Designing a minibinder against an ABM domain-containing protein

The target was an ABM domain-containing protein from Actinomycetota, possibly a single domain of it: MSVMVILRFRGGADFGGRLQPAVDVLAAKPGFEGADVVQNLDEPDLWALVMRWKDVGSYRRALGGYESKVVVVPLLSEAVDEASAYDFPERVGENIPRAGG

The starting binder was: SEKKELIKAFKKVIKEYLKEGKINEAKALFLILYGKANLDDLLKVKEIYGLTDEEVAEIFAKFYAHVPILQEDIEELKKSQ

A model of the two together, with the target as the first chain:
């Protein structure tokens, strides 16, 4: 059973292609289970990166390497300012919730 | 040193986030500083993207504010205090 990471971005028609280098880096990391780059059907300038990871820990650890800090973090920092990690309701109590912000 | 100045900038940006009520961003930077972050990697990001020390902090804060905290992070912070 995997966690989902959903990041939304505002960007023009070529924005989805800009995500590919970050997806490529993350796809090589332990616990990665898949990614989709999609567009909102009503707002074509609204994009989403939808990822699946084995667990929160594998996602967190994937962000820690050199390539992730150089390639992934600067690009994904462009995301809409919102919480991005999701799990099925029966598992949510197993993670430390972030404080309201 | 470059690392010393980067740390100084991170601490300054943490204070600014706390003043603005941006708690998740402040926590993210605090964890980077005290969670064994490799500062050489951050200096490389600064170089590649032509950033100030504060801009590096802001990029990492914006992203990591959305990354869940693990129980291990909490225990590491307790140890560093």
């Amino acid at each position: 059973m995997s966690v989902m990471v959903i990041l939304r971005f505002r960007g023009g028609a070529d924005f989805g292609g800009r995500l590919q280098p970050a997806v490529d880096v993350l796809a090589a990391k332990p616990g990665f289970e898949g990614a989709d780059v999609v567009q909102n059907l009503d707002e074509p300038d609204l994009w989403a990166l939808v990822m699946r990871w084995k667990d929160v820990g594998s996602y967190r650890r994937a962000l820690g390497g050199y390539e992730s800090k150089v390639v992934v973090v600067p690009l994904l920092s462009e995301a809409v300012d919102e919480a991005s990690a999701y799990d099925f309701p029966e598992r949510v109590g197993e993670n430390i919730p972030r404080a309201g912000g | 040193s470059e690392k010393k100045e980067l740390i100084k900038a991170f601490k300054k940006v943490i204070k600014e986030y706390l003043k603005e009520g941006k708690i998740n961003e402040a926590k993210a930077l605090f964890l980077i500083l005290y969670g064994k972050a490799n500062l050489d990697d951050l200096l490389k990001v600064k170089e590649i993207y032509g950033l100030t020390d504060e801009e590096v902090a802001e990029i990492f804060a914006k992203f990591y504010a959305h990354v869940p905290i693990l129980q291990e992070d909490i225990e590491e912070l307790k140890k560093s205090q």

Every structure and binding effect described here was predicted by computation, not measured.

1. The F63H/L70S variant's predicted affinity for the target decreased sharply. Binder F63 had rested against target L63, V73, L76 and S77, and binder L70 against target V56, G57 and R60. Both replacements made greasy side chains more polar, and no reliable binding pose emerged. The starting design remained the running best.

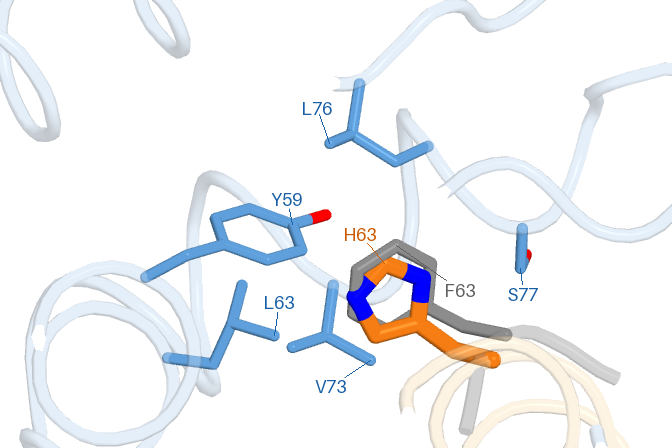
F63H near target L63, V73 and L76, with the old side chain gray, the new one orange and target residues blue. Only one of the repeated predictions is pictured each time, with dashes for its possible hydrogen bonds; the description keeps to bonds found in a majority of the models.

2. The bottom line on A65W/P68E was much poorer predicted binding. The backbone of binder A65 had hydrogen-bonded to target R98, while binder P68 lay against target V56 and A85. The variant could not be placed with confidence and was discarded. Tryptophan may have been too bulky, or glutamate unsuited to proline's nonpolar niche.

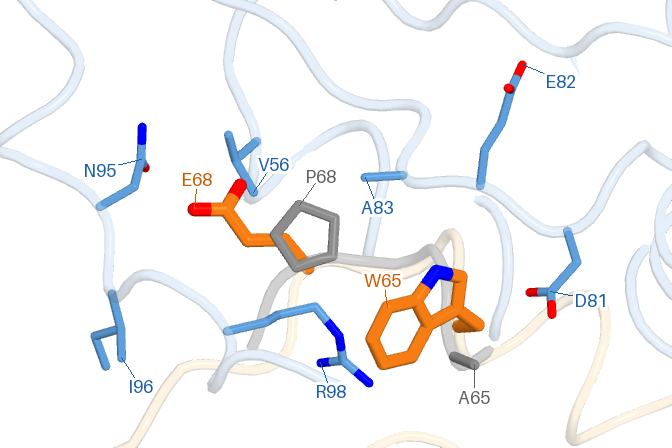
A65W/P68E laid onto the earlier design's pose, near target V56, D81 and R98.

3. If F60Y/A65M were made, binding would be expected to suffer severely. Binder F60 had contacted target K69 and V73, where a hydroxyl might be costly to bury, and methionine at binder position 65 might crowd target R98. With no dependable pose, neither idea could be checked. The pair was dropped.

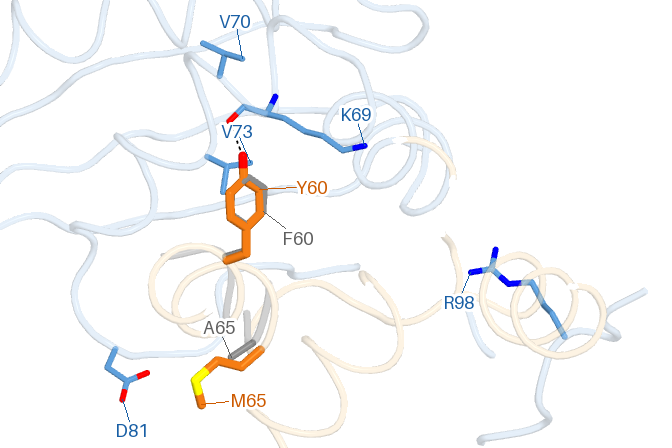
F60Y/A65M near target K69, V73 and R98.

4. The A65S/Q71K variant's computed affinity was roughly maintained. Binder S65 only grazed target R98, without the earlier backbone hydrogen bond, while binder K71 lay against target I96 as glutamine had. A small side chain at binder position 65 seemed tolerable, but the running best did not change.

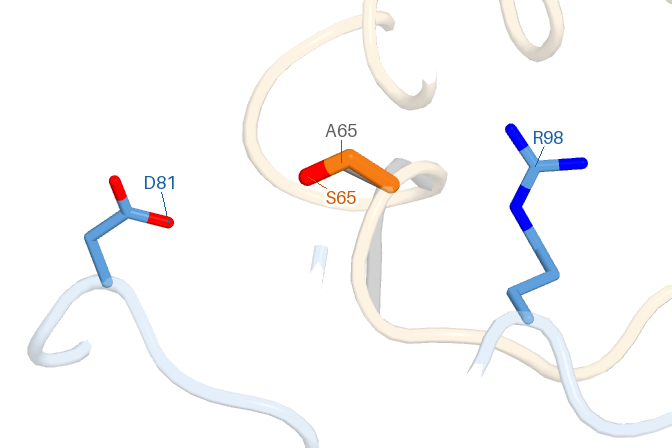
A65S near target D81 and R98.

5. For I7A/L70V, the verdict was improved predicted binding. Binder position 7 had no lasting target contact before or after. The smaller binder V70 kept its contact with target V56 but lost target G57 and R60. That arginine gained a backbone hydrogen bond with binder V67 and contact with binder D73, and binder E72 formed a salt bridge with target R61. Trimming the loop residue may have let its neighbors settle closer. The variant became the running best.

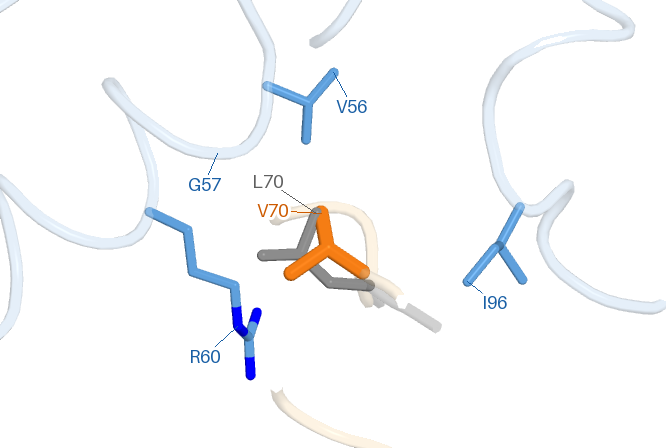
L70V near target V56, G57 and R60.

6. Making I32T/F63L would be expected to compromise binding. Binder T32 gained a hydrogen bond to target R60, but the backbone of binder P68 lost its own, suggesting competition. Binder L63 kept phenylalanine's contacts with target L63, V73 and L76 but missed target S77. Neither replacement could be blamed alone, and neither was kept.

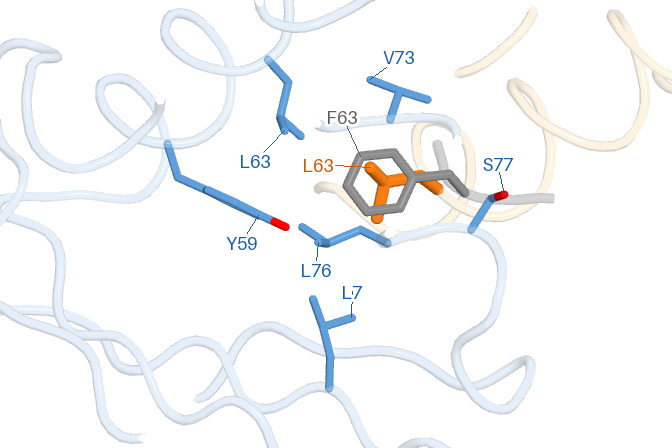
F63L near target L63, V73, L76 and S77.

7. The N24T/H66R variant's modelled affinity decreased. Binder N24 had only brushed the target, and threonine made no steady contact. Binder H66 had hydrogen-bonded to target D81 and the backbone of target E82. Arginine lost both bonds, suggesting that geometry mattered more than positive charge beside these acids. The running best stood.

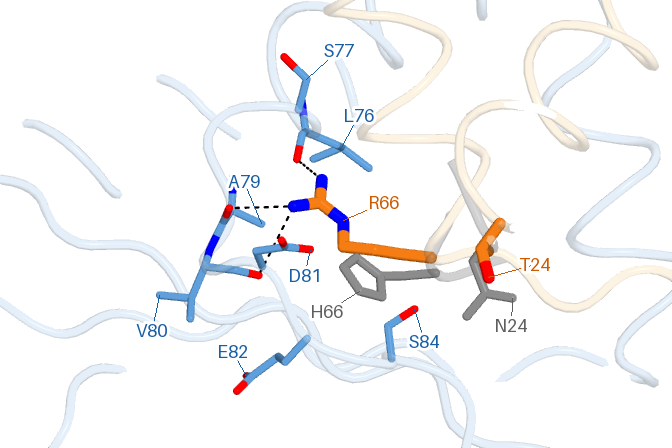
N24T/H66R with target D81, E82 and S84.

8. The upshot of A65Y/V70Y was far poorer predicted binding. Aromatic rings replaced small binder residues that had contacted target R98 and V56, respectively, and no credible pose was found. Crowding at either site was plausible, and at position 65 it would agree with steps 2 and 3. Both replacements were discarded.

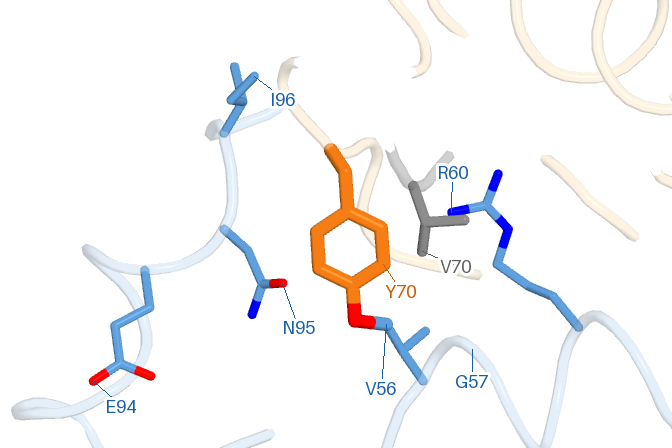
V70Y near target V56, R60 and I96.

9. If A26E/Y49K were made, binding would be expected to improve. Binder position 26 made no steady target contact in either form. Binder K49 kept tyrosine's contact with target P74 but lost its hydrogen bond to the backbone of target V70. The pose shifted: binder N38 hydrogen-bonded to target K69, binder I59 reached target V73, and binder E25 no longer sat near the like-charged target D81. The gain may have come from this rearrangement. Both replacements entered the running best.

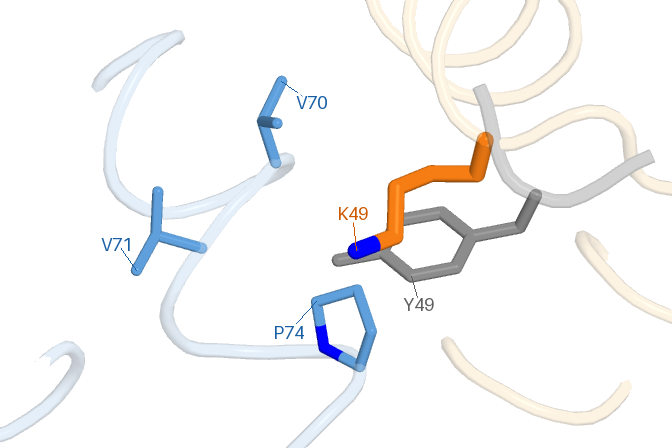
Y49K near target V70, V71 and P74.

10. Predicted affinity decreased greatly with N38L/E72S. Binder L38 still touched target K69 but could not accept its hydrogen bond, while binder position 72 had no steady contact before or after. The pose shifted, and binder H66 lost its backbone bond to target S84. New contacts near target R98 apparently did not compensate, and the variant was set aside.

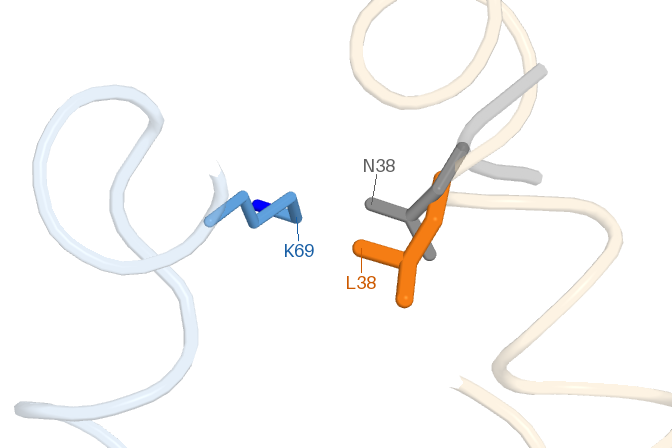
N38L beside target K69.

11. The bottom line on F63M/Y64L was essentially unaffected predicted binding. Binder M63 covered the same target residues as phenylalanine, suggesting that a ring was unnecessary there. Binder L64 lost tyrosine's contact with target L63, at no evident net cost. The running best was retained.

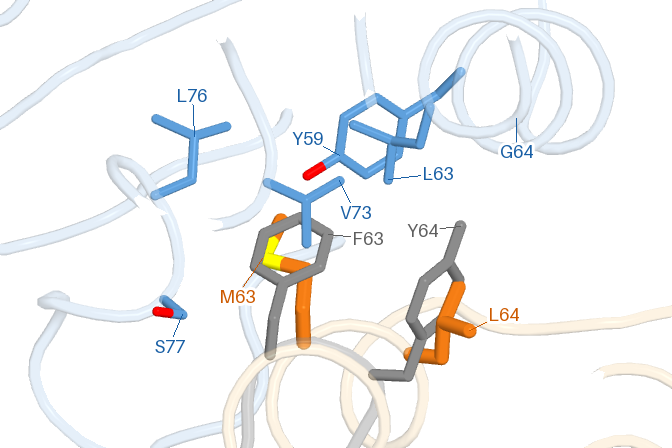
F63M/Y64L near target L63, V73, L76 and S77.

12. With D41I/K49I, binding would be expected to weaken greatly. Binder I41 still lay against target Y66 and K69, and binder I49 against target P74, but aspartate's salt bridge to target K69 was gone. That loss was a likely cause, although binder I48 also parted from target V70. The pair was rejected.

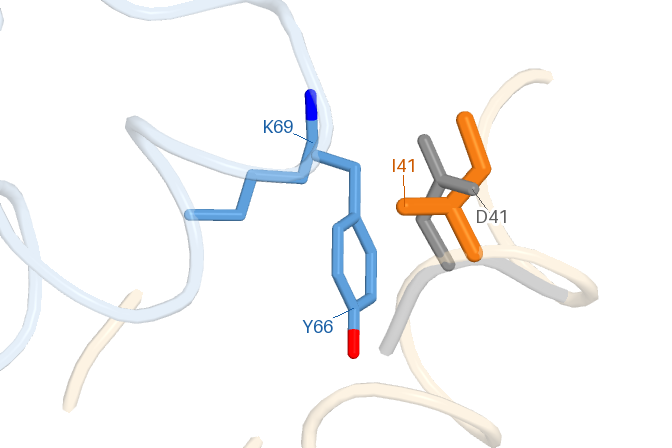
D41I near target Y66 and K69.

13. The F63N/V67A variant's computed affinity decreased. Of phenylalanine's partners, binder N63 retained only target V73, and binder A67 no longer reached target L63. Shorter side chains, one of them polar, probably left this hydrophobic patch poorly covered. Neither was carried forward.

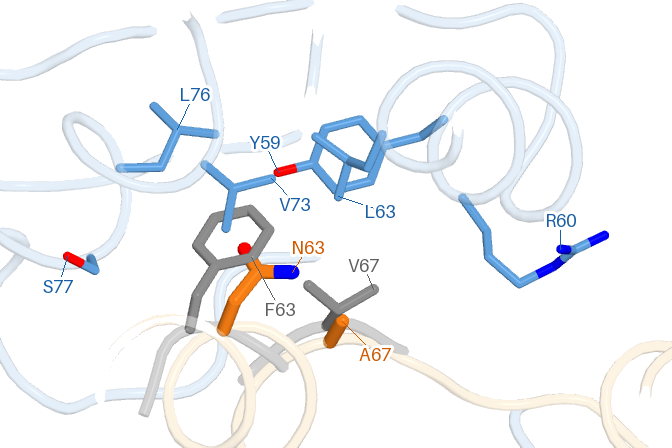
F63N/V67A near target L63, V73 and L76.

14. For F60K/P68D, the result was much poorer predicted binding. Binder F60 had lain against target K69 and V73, and binder P68 against target V56 and A85. No trustworthy pose remained, perhaps because both replacements put charge into largely nonpolar contacts. The running best was unchanged.

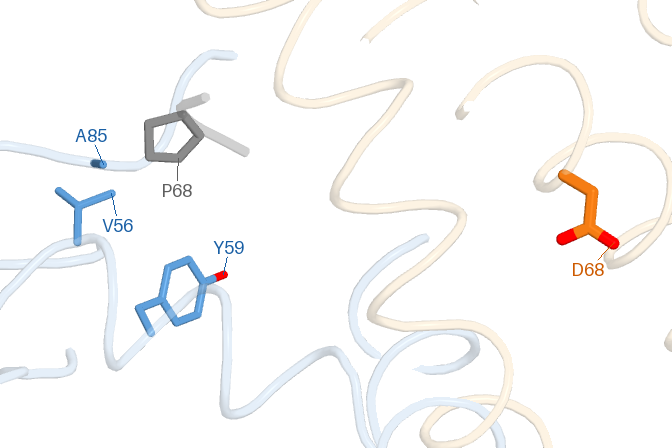
P68D laid onto the earlier design's pose, near target V56, Y59 and A85.

15. If V45D/F60V were made, binding would be predicted to suffer badly. Binder D45 placed a charge against target V70 and lost valine's contact with target K69. Binder V60 also lost that lysine and scarcely reached target V73. Both replacements plausibly eroded hydrophobic packing, and both were dropped.

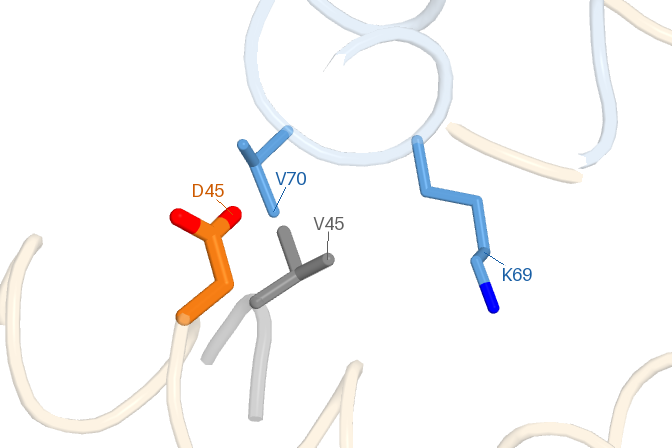
V45D near target K69 and V70.

16. The F60M/H66Y variant's predicted affinity fell steeply. Binder M60 still contacted target K69 and V73, and binder Y66 still lay along target D81, E82 and A83, though its backbone bond to target S84 disappeared. These modest changes did not fully explain so large a drop. The running best stood.

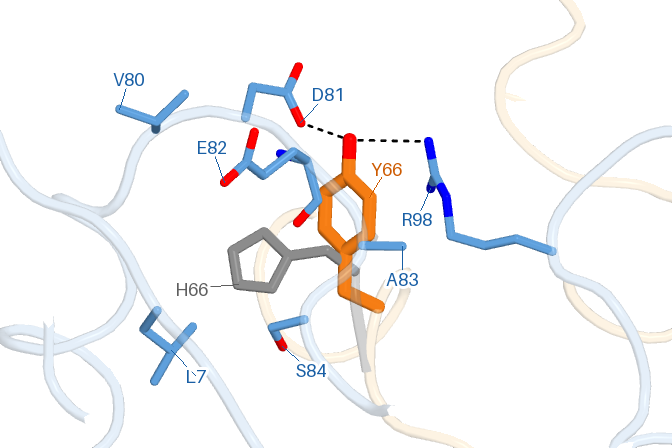
H66Y near target D81, E82, A83 and S84.

17. The verdict on F63L/V70S was improved predicted binding. Binder L63 matched phenylalanine's contacts, this time including target S77, and binder position 70 had no steady contact before or after, so the contacts left the gain unexplained. Leucine at 63 and serine at 70 had appeared in losing variants in steps 6 and 1, suggesting that the accompanying replacement or the background mattered. This variant became the running best.

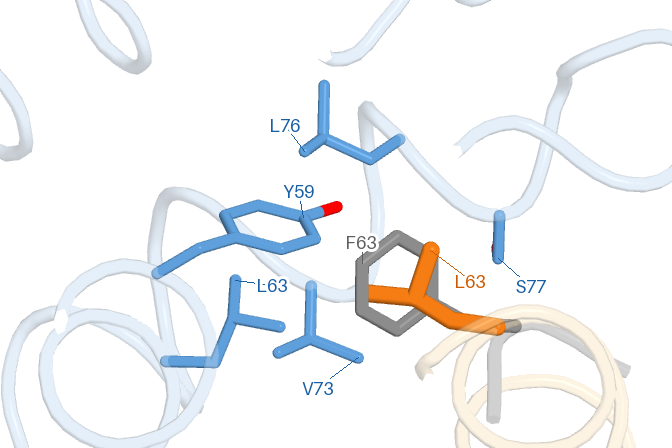
F63L near target L63, V73, L76 and S77.

18. Making L63M/V67D would be expected to compromise binding. Binder M63 lost contact with target L63. Binder D67 traded valine's packing against target Y59, R60 and L63 for a hydrogen bond to target S84, while binder H66 lost its bonds to target E82 and S84. The new bond apparently could not offset these losses, and the pair was not kept.

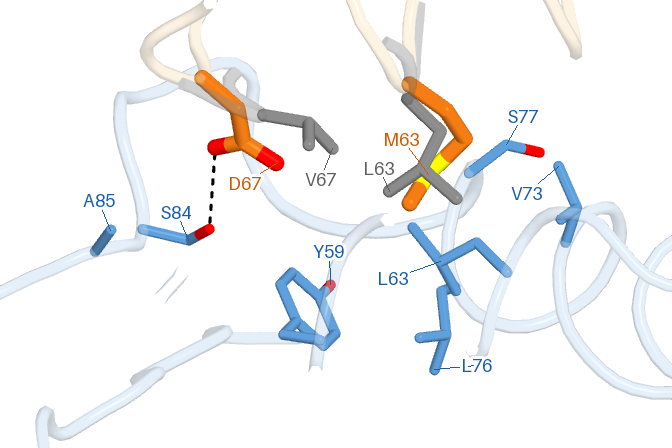
L63M/V67D near target Y59, L63 and S84.

The best design overall came from step 17. It differed from the start by I7A/A26E/Y49K/F63L/L70S and was predicted to bind far better, with a confidently modelled interface.

Its sequence was: SEKKELAKAFKKVIKEYLKEGKINEEKALFLILYGKANLDDLLKVKEIKGLTDEEVAEIFAKLYAHVPISQEDIEELKKSQ

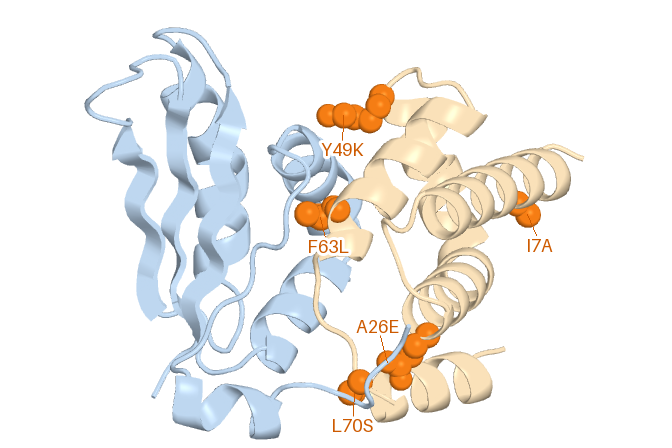
The whole final complex, with the target pale blue, the binder pale orange and side chains that differ from the start as orange spheres.

Because replacements came in pairs, the lessons for single positions were inferences. The predictions favored hydrophobic cover over target L63, V70, V73, P74 and L76, supplied mainly by binder V45, I48, I59, F60, L63 and V67. Binder position 63 could accommodate leucine, phenylalanine or methionine, depending on context, whereas every variant lacking binder F60 fared far worse. So did those lacking binder P68, which rested on target V56 and A85.

Around this core, the predictions favored specific polar partners: binder D41 and N38 for target K69, binder D73 for target R60, and binder H66 for the target loop from D81 to S84. They favored small residues at binder positions 65 and 70, and lysine at 49 together with glutamate at 26. They disfavored bulk at binder position 65, polar residues at 63, charge at 45, 60, 67 or 68, and hydrophobic substitutes for the polar partners of target K69.